Client: My target is a copper(I)-binding protein from Betaproteobacteria, possibly just one domain: MKNKLLIAAALLALAGSGFAADEHGHEPKPLHGGVVAEAAHLELELVARADVIALLVRDHGKPVGLQGASARLTLLSGTEKSELQLAPAGERLEARGAFELAPGSKAVATVMLPGKKAIQVRFALK

The starting minibinder is: QVRRYRASPRDAEAFARALEEALDMLEAGEITEEEHLGLMRVAAREPMPEFVRVFERFRRRVAA

Co-folded model of the target and the binder:
């Protein structure tokens, strides 16, 4: 209880979050109309639409190979939590279905790339 | 496969705060990547109040 306000303020101001942590000159810009966060020196873009949730991964602006990759995503939209498994489909990890995407939805992803430690990243949808 | 859970507005808010705090603790170096991954597995698989209870118990142990 005692640490809630201070932690929240530090989050917004200094951004331990993957979205705001990269302040060395540029805010990450989406290439596919999603939201971008940085983790493990990669840019991760989450594209969330009513019929598909997709994750794109870039290293120095270039798509990373996703053979053998996967992600687990927890989506909180309003009062509904969804657990999604994202699997390779072309140059992105994706899950298809029907998704409720309320304003202010949040997502937390664990991304498994072969040969790397799991990458943990959060996204705030608009 | 998609798994869905619904909760009261109060429980959903508590869940969102717990998710953010857990990642903040990882980024601050207060917990390890393995500990955070374990919490995220619970967050994904269990009802929202269950994760909040697990996280609060875990956080108290880290603070002690």
């Amino acid at each position: 209880m005692k640490n809630k306000l201070l932690i929240a303020a530090a989050l917004l101001a200094l951004a331990g979050s993957g979205f705001a942590a990269d302040e060395h000159g540029h805010e990450p810009k989406p290439l596919h109309g999603g939201v971008v966060a940085e983790a493990a020196h990669l840019e991760l873009e989450l594209v969330a639409r009513a019929d598909v949730i997709a994750l794109l991964v870039r290293d120095h602006g270039k798509p990373v190979g996703l053979q053998g990759a996967s992600a687990r995503l927890t989506l909180l939209s309003g009062t509904e939590k969804s657990e999604l498994q994202l699997a390779p489909a072309g140059e992105r990890l994706e899950a298809r279905g029907a998704f409720e995407l309320a304003p202010g939805s949040k997502a937390v992803a664990t991304v498994m790339l072969p040969g790397k430690k799991a990458i943990q990243v959060r996204f705030a949808l608009k | 496969q998609v798994r869905r859970y619904r909760a009261s507005p109060r429980d959903a808010e508590a869940f969102a705060r717990a998710l953010e705090e857990a990642l903040d603790m990882l980024e601050a170096g207060e917990i390890t990547e393995e500990e955070h991954l374990g919490l995220m597995r619970v967050a994904a698989r269990e009802p929202m109040p269950e994760f909040v209870r697990v996280f609060e118990r875990f956080r108290r142990r880290v603070a002690a």

Where does it sit?

Consultant: Against the target's strands and neighbouring loops. Binder residues R3, Y5 and A7 pair backbone to backbone with the target's E83, K81 and T79. Two binder helices cover the target's T74, L76, V108 and Q120, with acidic side chains reaching its K106, K117 and R122. All structures and binding effects here are computed, not measured.

Client: If the first step is R6N/R45P, does binding suffer?

Consultant: Yes, predicted binding suffers badly, and no reliable pose emerges. Binder R6 had salt bridges to the target's E80 and E100, which asparagine cannot form, while proline may distort the second helix. Either substitution could be responsible. The starting sequence remains the working design.

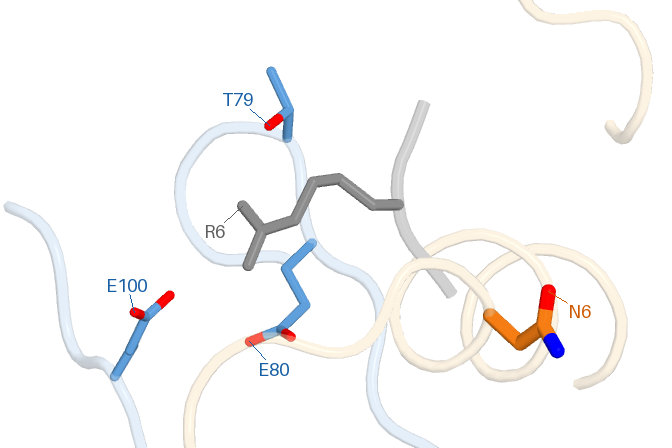
R6N, laid onto the earlier pose near target T79, E80 and E100, with the old side chain gray, the new one orange and target residues blue. In every panel, a dashed line is a polar contact in that particular model; some don't hold up in repeat predictions, and the text doesn't count them.

Client: Does Y5F loosen the binder's hold?

Consultant: No, the predicted hold is about the same. Phenylalanine keeps the backbone pairing and packing with the target's K81, so the hydroxyl seems dispensable. The working design keeps Y5.

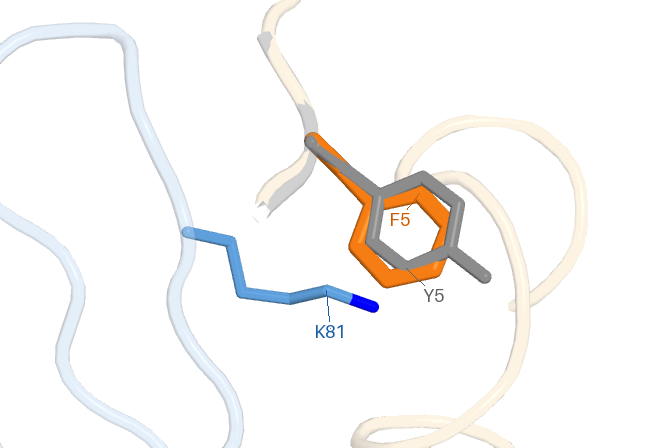
Y5F beside target K81.

Client: State whether A43V is favourable or unfavourable for binding.

Consultant: Strongly favourable, as modelled. Alanine in the second helix offered only a backbone hydrogen bond to the target's K81. Valine keeps that and packs against the target's T74, probably filling spare room with its branched side chain. Nearby contacts shift too: binder F15 leaves T74, and binder R41 no longer sits near the like charge of target R72. A43V enters the working design.

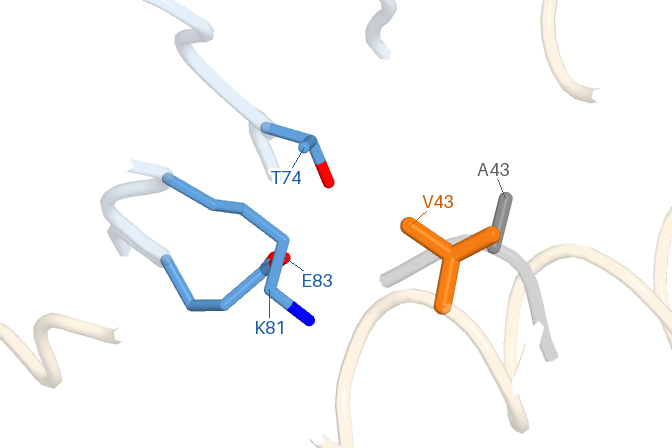
A43V with target T74, K81 and E83.

Client: Pick the word for A28S/A44G binding: stronger or weaker?

Consultant: Weaker, by prediction. Binder position 28 makes no lasting contact either way, and position 44 only grazes the target's E83 as alanine, or T74, K81 and E83 as glycine. Both substitutions replace a good helix former, which may explain the loss. Neither is kept.

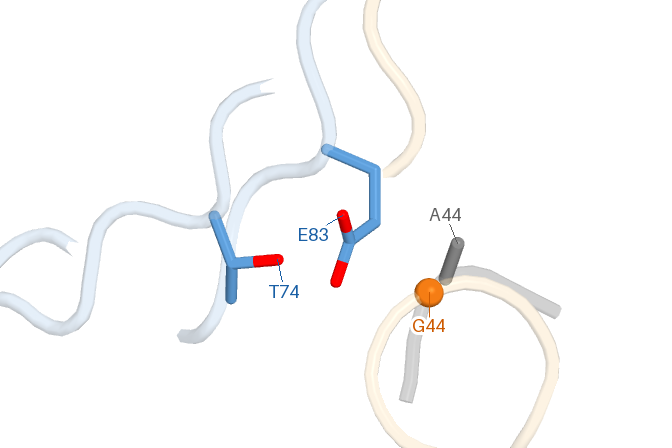
A44G near target T74 and E83.

Client: With L19Y/E46K, would binding suffer?

Consultant: Yes, a large loss is predicted. Binder L19 rests on the target's V108; tyrosine keeps that contact, adding a hydrogen bond to its backbone and packing on target T74. Binder loop position 46 retains its backbone bond to target K81. The ring may crowd the interface, or the new lysine may be unwelcome near K81, but the contacts don't settle it. Both are dropped.

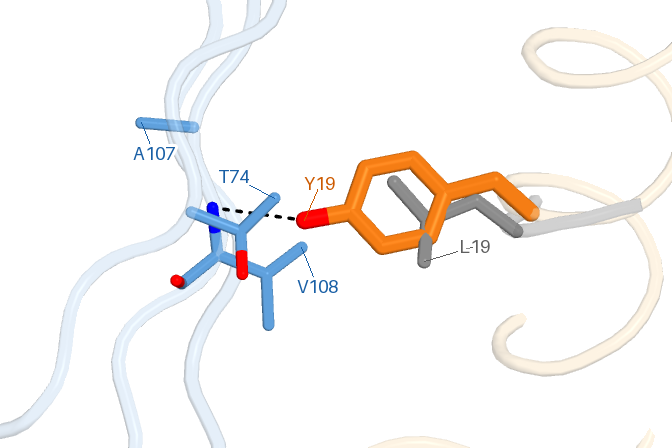
L19Y with target T74, A107 and V108.

Client: Does R3Y reduce the hold on the target?

Consultant: Yes, the computed hold is reduced. This strand position still pairs with the backbone of the target's E83. Binder Y5 loses its packing on E83 while binder L37 gains some on target T110, which offers no clear explanation. R3 stays.

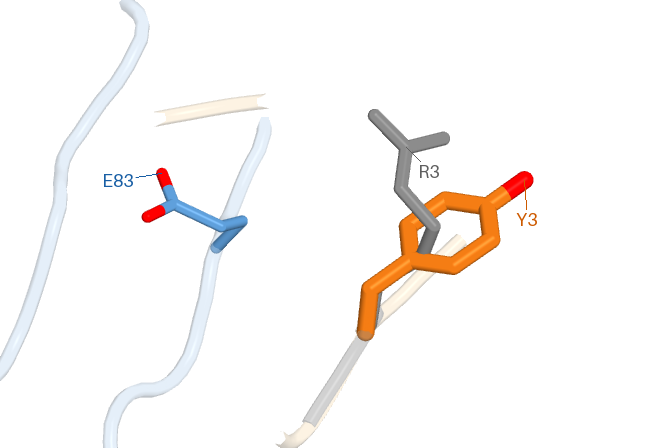
R3Y beside target E83.

Client: Is E20D/E33L favourable or unfavourable?

Consultant: Favourable in the prediction. In the first helix, E20 bridged to the target's R122 in the working design; the shorter aspartate bridges to both K106 and R122. In the second, leucine trades a salt bridge with target K117 for packing on K117 and Q120, whose long side chains offer nonpolar surface. Either substitution could supply the gain, and both join the working design.

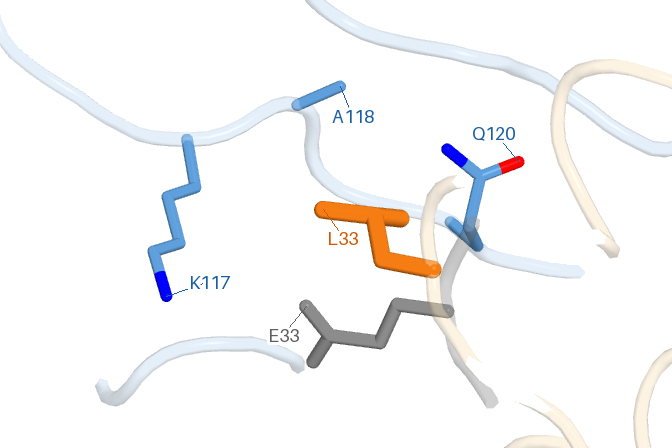
E33L with target K117, A118 and Q120.

Client: Is R41Y binding stronger or weaker?

Consultant: Much weaker, as computed. Neither arginine nor tyrosine at this second-helix position touches the target consistently. Elsewhere binder Y5 slips off target E83 and binder R6 gains a bridge to target E100, but the contacts don't account for so large a loss. R41 stays.

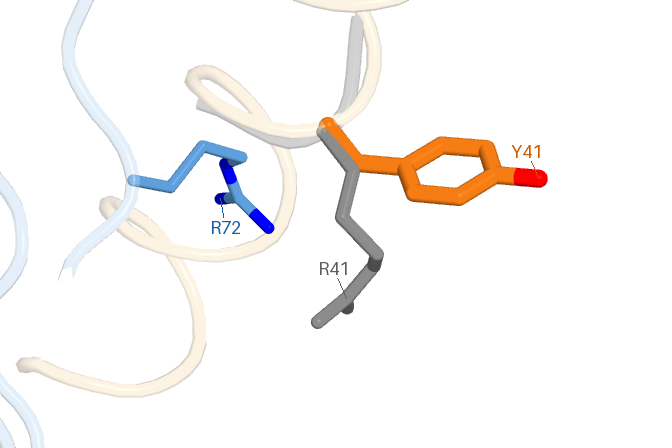
R41Y near target R72.

Client: If D20S is made, does binding suffer?

Consultant: No, it is expected to hold steady. Serine replaces the salt bridges to the target's K106 and R122 with a hydrogen bond to R122. Those bridges therefore seem optional, hinting that E33L mattered more in the earlier pair. The working design keeps D20.

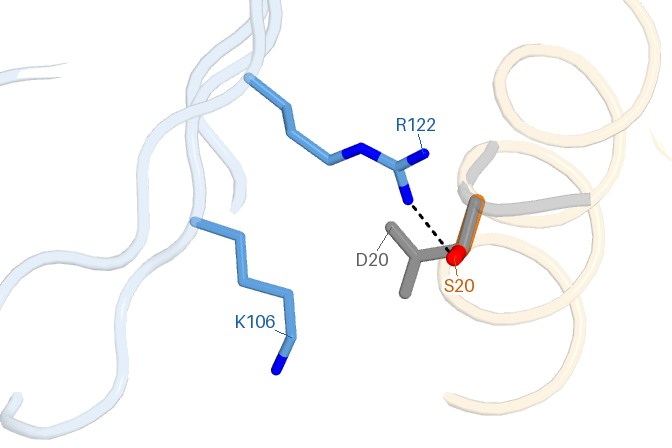
D20S with target K106 and R122.

Client: Does F15E/L26T weaken the hold?

Consultant: Yes, drastically in the prediction, which finds no dependable placement for the binder. In its first helix, F15 covered the target's T74, L76 and K81, and L26 lay against target Q120. Burying a charge in place of the ring is plausibly costly, though threonine may contribute by offering less nonpolar surface. Neither is kept.

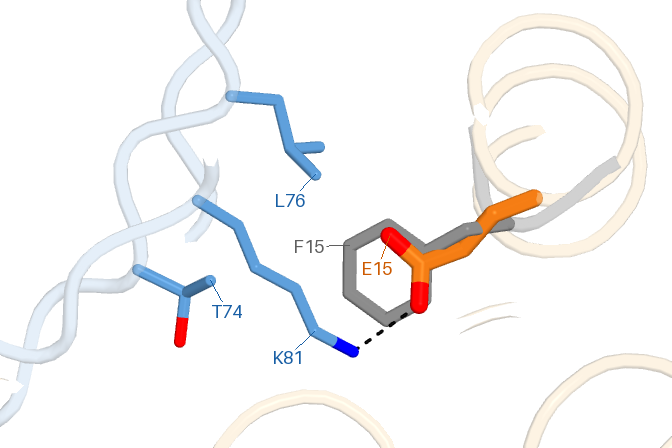
F15E with target T74, L76 and K81.

Client: State whether L33E/V54T is favourable or unfavourable.

Consultant: Unfavourable, as modelled. Leucine's packing on the target's K117 and Q120 gives way to glutamate merely brushing K117 and A118. That fits a preference for leucine, although V54T, in the third helix and without steady target contact, could affect the binder's fold. The working design is unchanged.

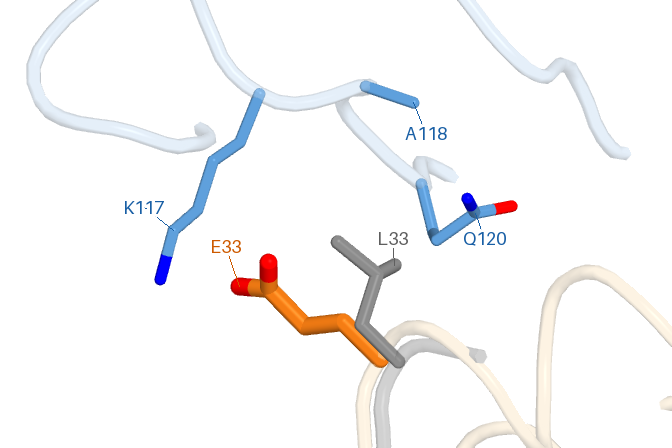
L33E near target K117, A118 and Q120.

Client: Stronger or weaker for L26E/A44N?

Consultant: Predicted binding is weaker. Glutamate gives up the packing of L26 on the target's Q120. Asparagine makes more contact than alanine did, packing on target R72 and E83 and hydrogen bonding to T74, yet binder F15 loses T74. Lost leucine packing or crowding at position 44 could outweigh the new bond. Both are dropped.

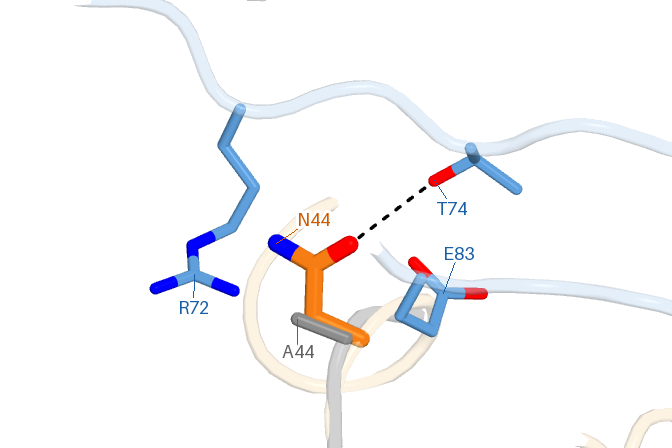
A44N with target R72, T74 and E83.

Client: Would binding suffer with P9H?

Consultant: No, modelled binding holds steady. Early in the first helix, either residue leans on the target's loop residue T79, so the contact seems not to require proline. P9 stays.

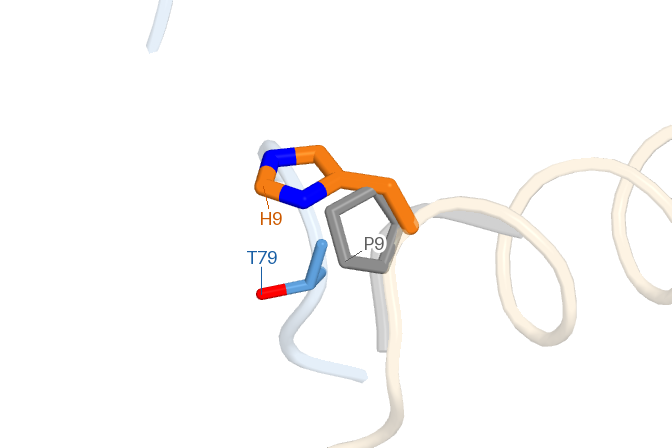
P9H beside target T79.

Client: Does R4K/L37Y reduce the hold?

Consultant: Yes, the predicted hold is reduced. Lysine preserves arginine's salt bridge to the target's E80 and hydrogen bond to its A98 backbone. At position 37, leucine's packing on target A118 becomes tyrosine's on T110, and binder H36 loses its hydrogen bond to target Q120. The bulky ring is the likelier cause. Neither is kept.

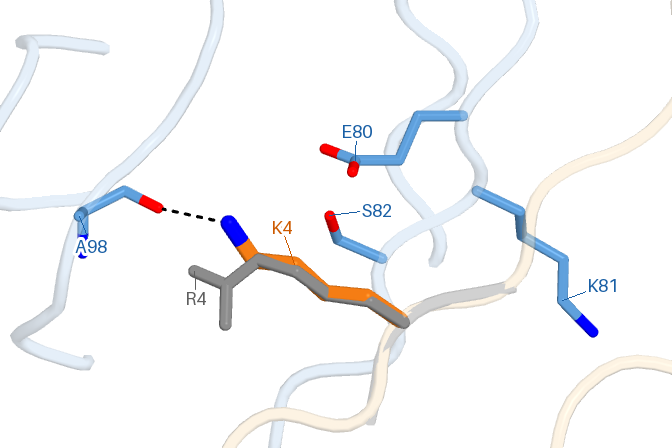
R4K, with the old binder laid onto the new pose, near target E80, K81, S82 and A98.

Client: Is L33F favourable or unfavourable?

Consultant: The prediction is unfavourable. Phenylalanine keeps the target's Q120 but exchanges K117 for A118, which binder L37 then stops touching. The ring may displace its neighbour, suggesting that shape matters here as well as hydrophobicity. L33 stays.

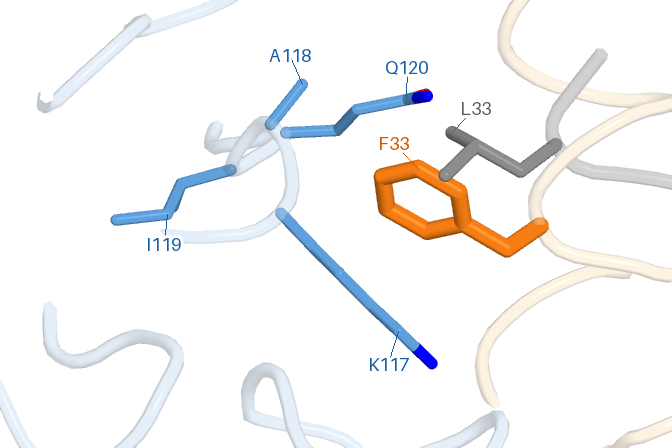
L33F with target K117, A118, I119 and Q120.

Client: Pick the word for R4K/R6N: stronger or weaker?

Consultant: Neither; computed binding is about equal. Lysine again retains arginine's contacts, and asparagine still packs on the target's E80 without the salt bridge. That points toward R45P and L37Y as the damaging partners in earlier steps, though the sequence backgrounds differ. The working design stays as it is.

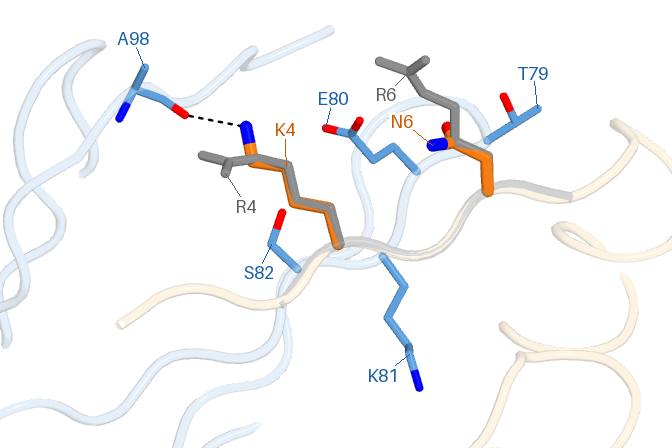
R4K/R6N, with the old binder laid onto the new pose, near target T79, E80, K81 and A98.

Client: If R3D/E27Y is made, does binding suffer?

Consultant: No, it is predicted to hold steady. Aspartate keeps the backbone pairing with the target's E83. In the first helix, tyrosine swaps glutamate's salt bridge to target R122 for a hydrogen bond to the Q120 backbone. Binder L23 and M40 gain packing on target Q120 and V108 respectively, while binder Y5 loses E83, so gains and losses may cancel. Neither substitution is adopted.

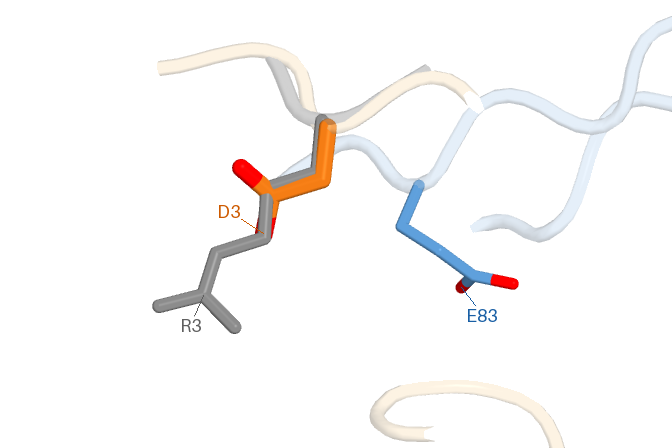
R3D beside target E83.

Client: Which design comes out best overall?

Consultant: The one carrying E20D/E33L/A43V, with a confidently modelled interface and predicted binding far better than the start: QVRRYRASPRDAEAFARALDEALDMLEAGEITLEEHLGLMRVVAREPMPEFVRVFERFRRRVAA

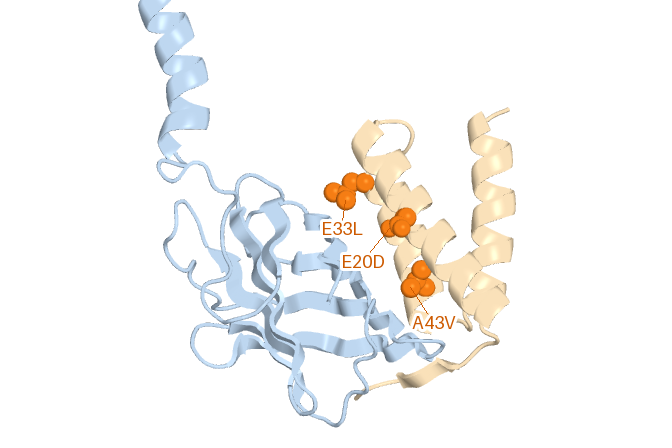
The final complex, with the target pale blue, the binder pale orange and the side chains that differ from the start as orange spheres.

Client: What does this target want from a binder?

Consultant: The predictions favor a paired strand beside closely fitted nonpolar side chains. Binder positions 3, 5 and 7 supply backbone bonds to the target's E83, K81 and T79, with a positive residue at 4 facing its E80. The clearest gain comes from valine at 43 against target T74. Leucine at 33 suits target K117 and Q120. Binder F15 and leucines 19, 26 and 37 look worth keeping over target L76, V108, Q120 and A118 respectively, although each was only changed within a pair.

Acidic binder residues complement the target's K106 and R122, but individual salt bridges, at binder positions 6, 20 and 27, appear replaceable. The predictions disfavor aromatic rings at 3, 33 and 41. Less certainly, they disfavor tyrosine at 19 or 37, polar replacements at 15 or 26, glycine or asparagine at 44, and proline at 45.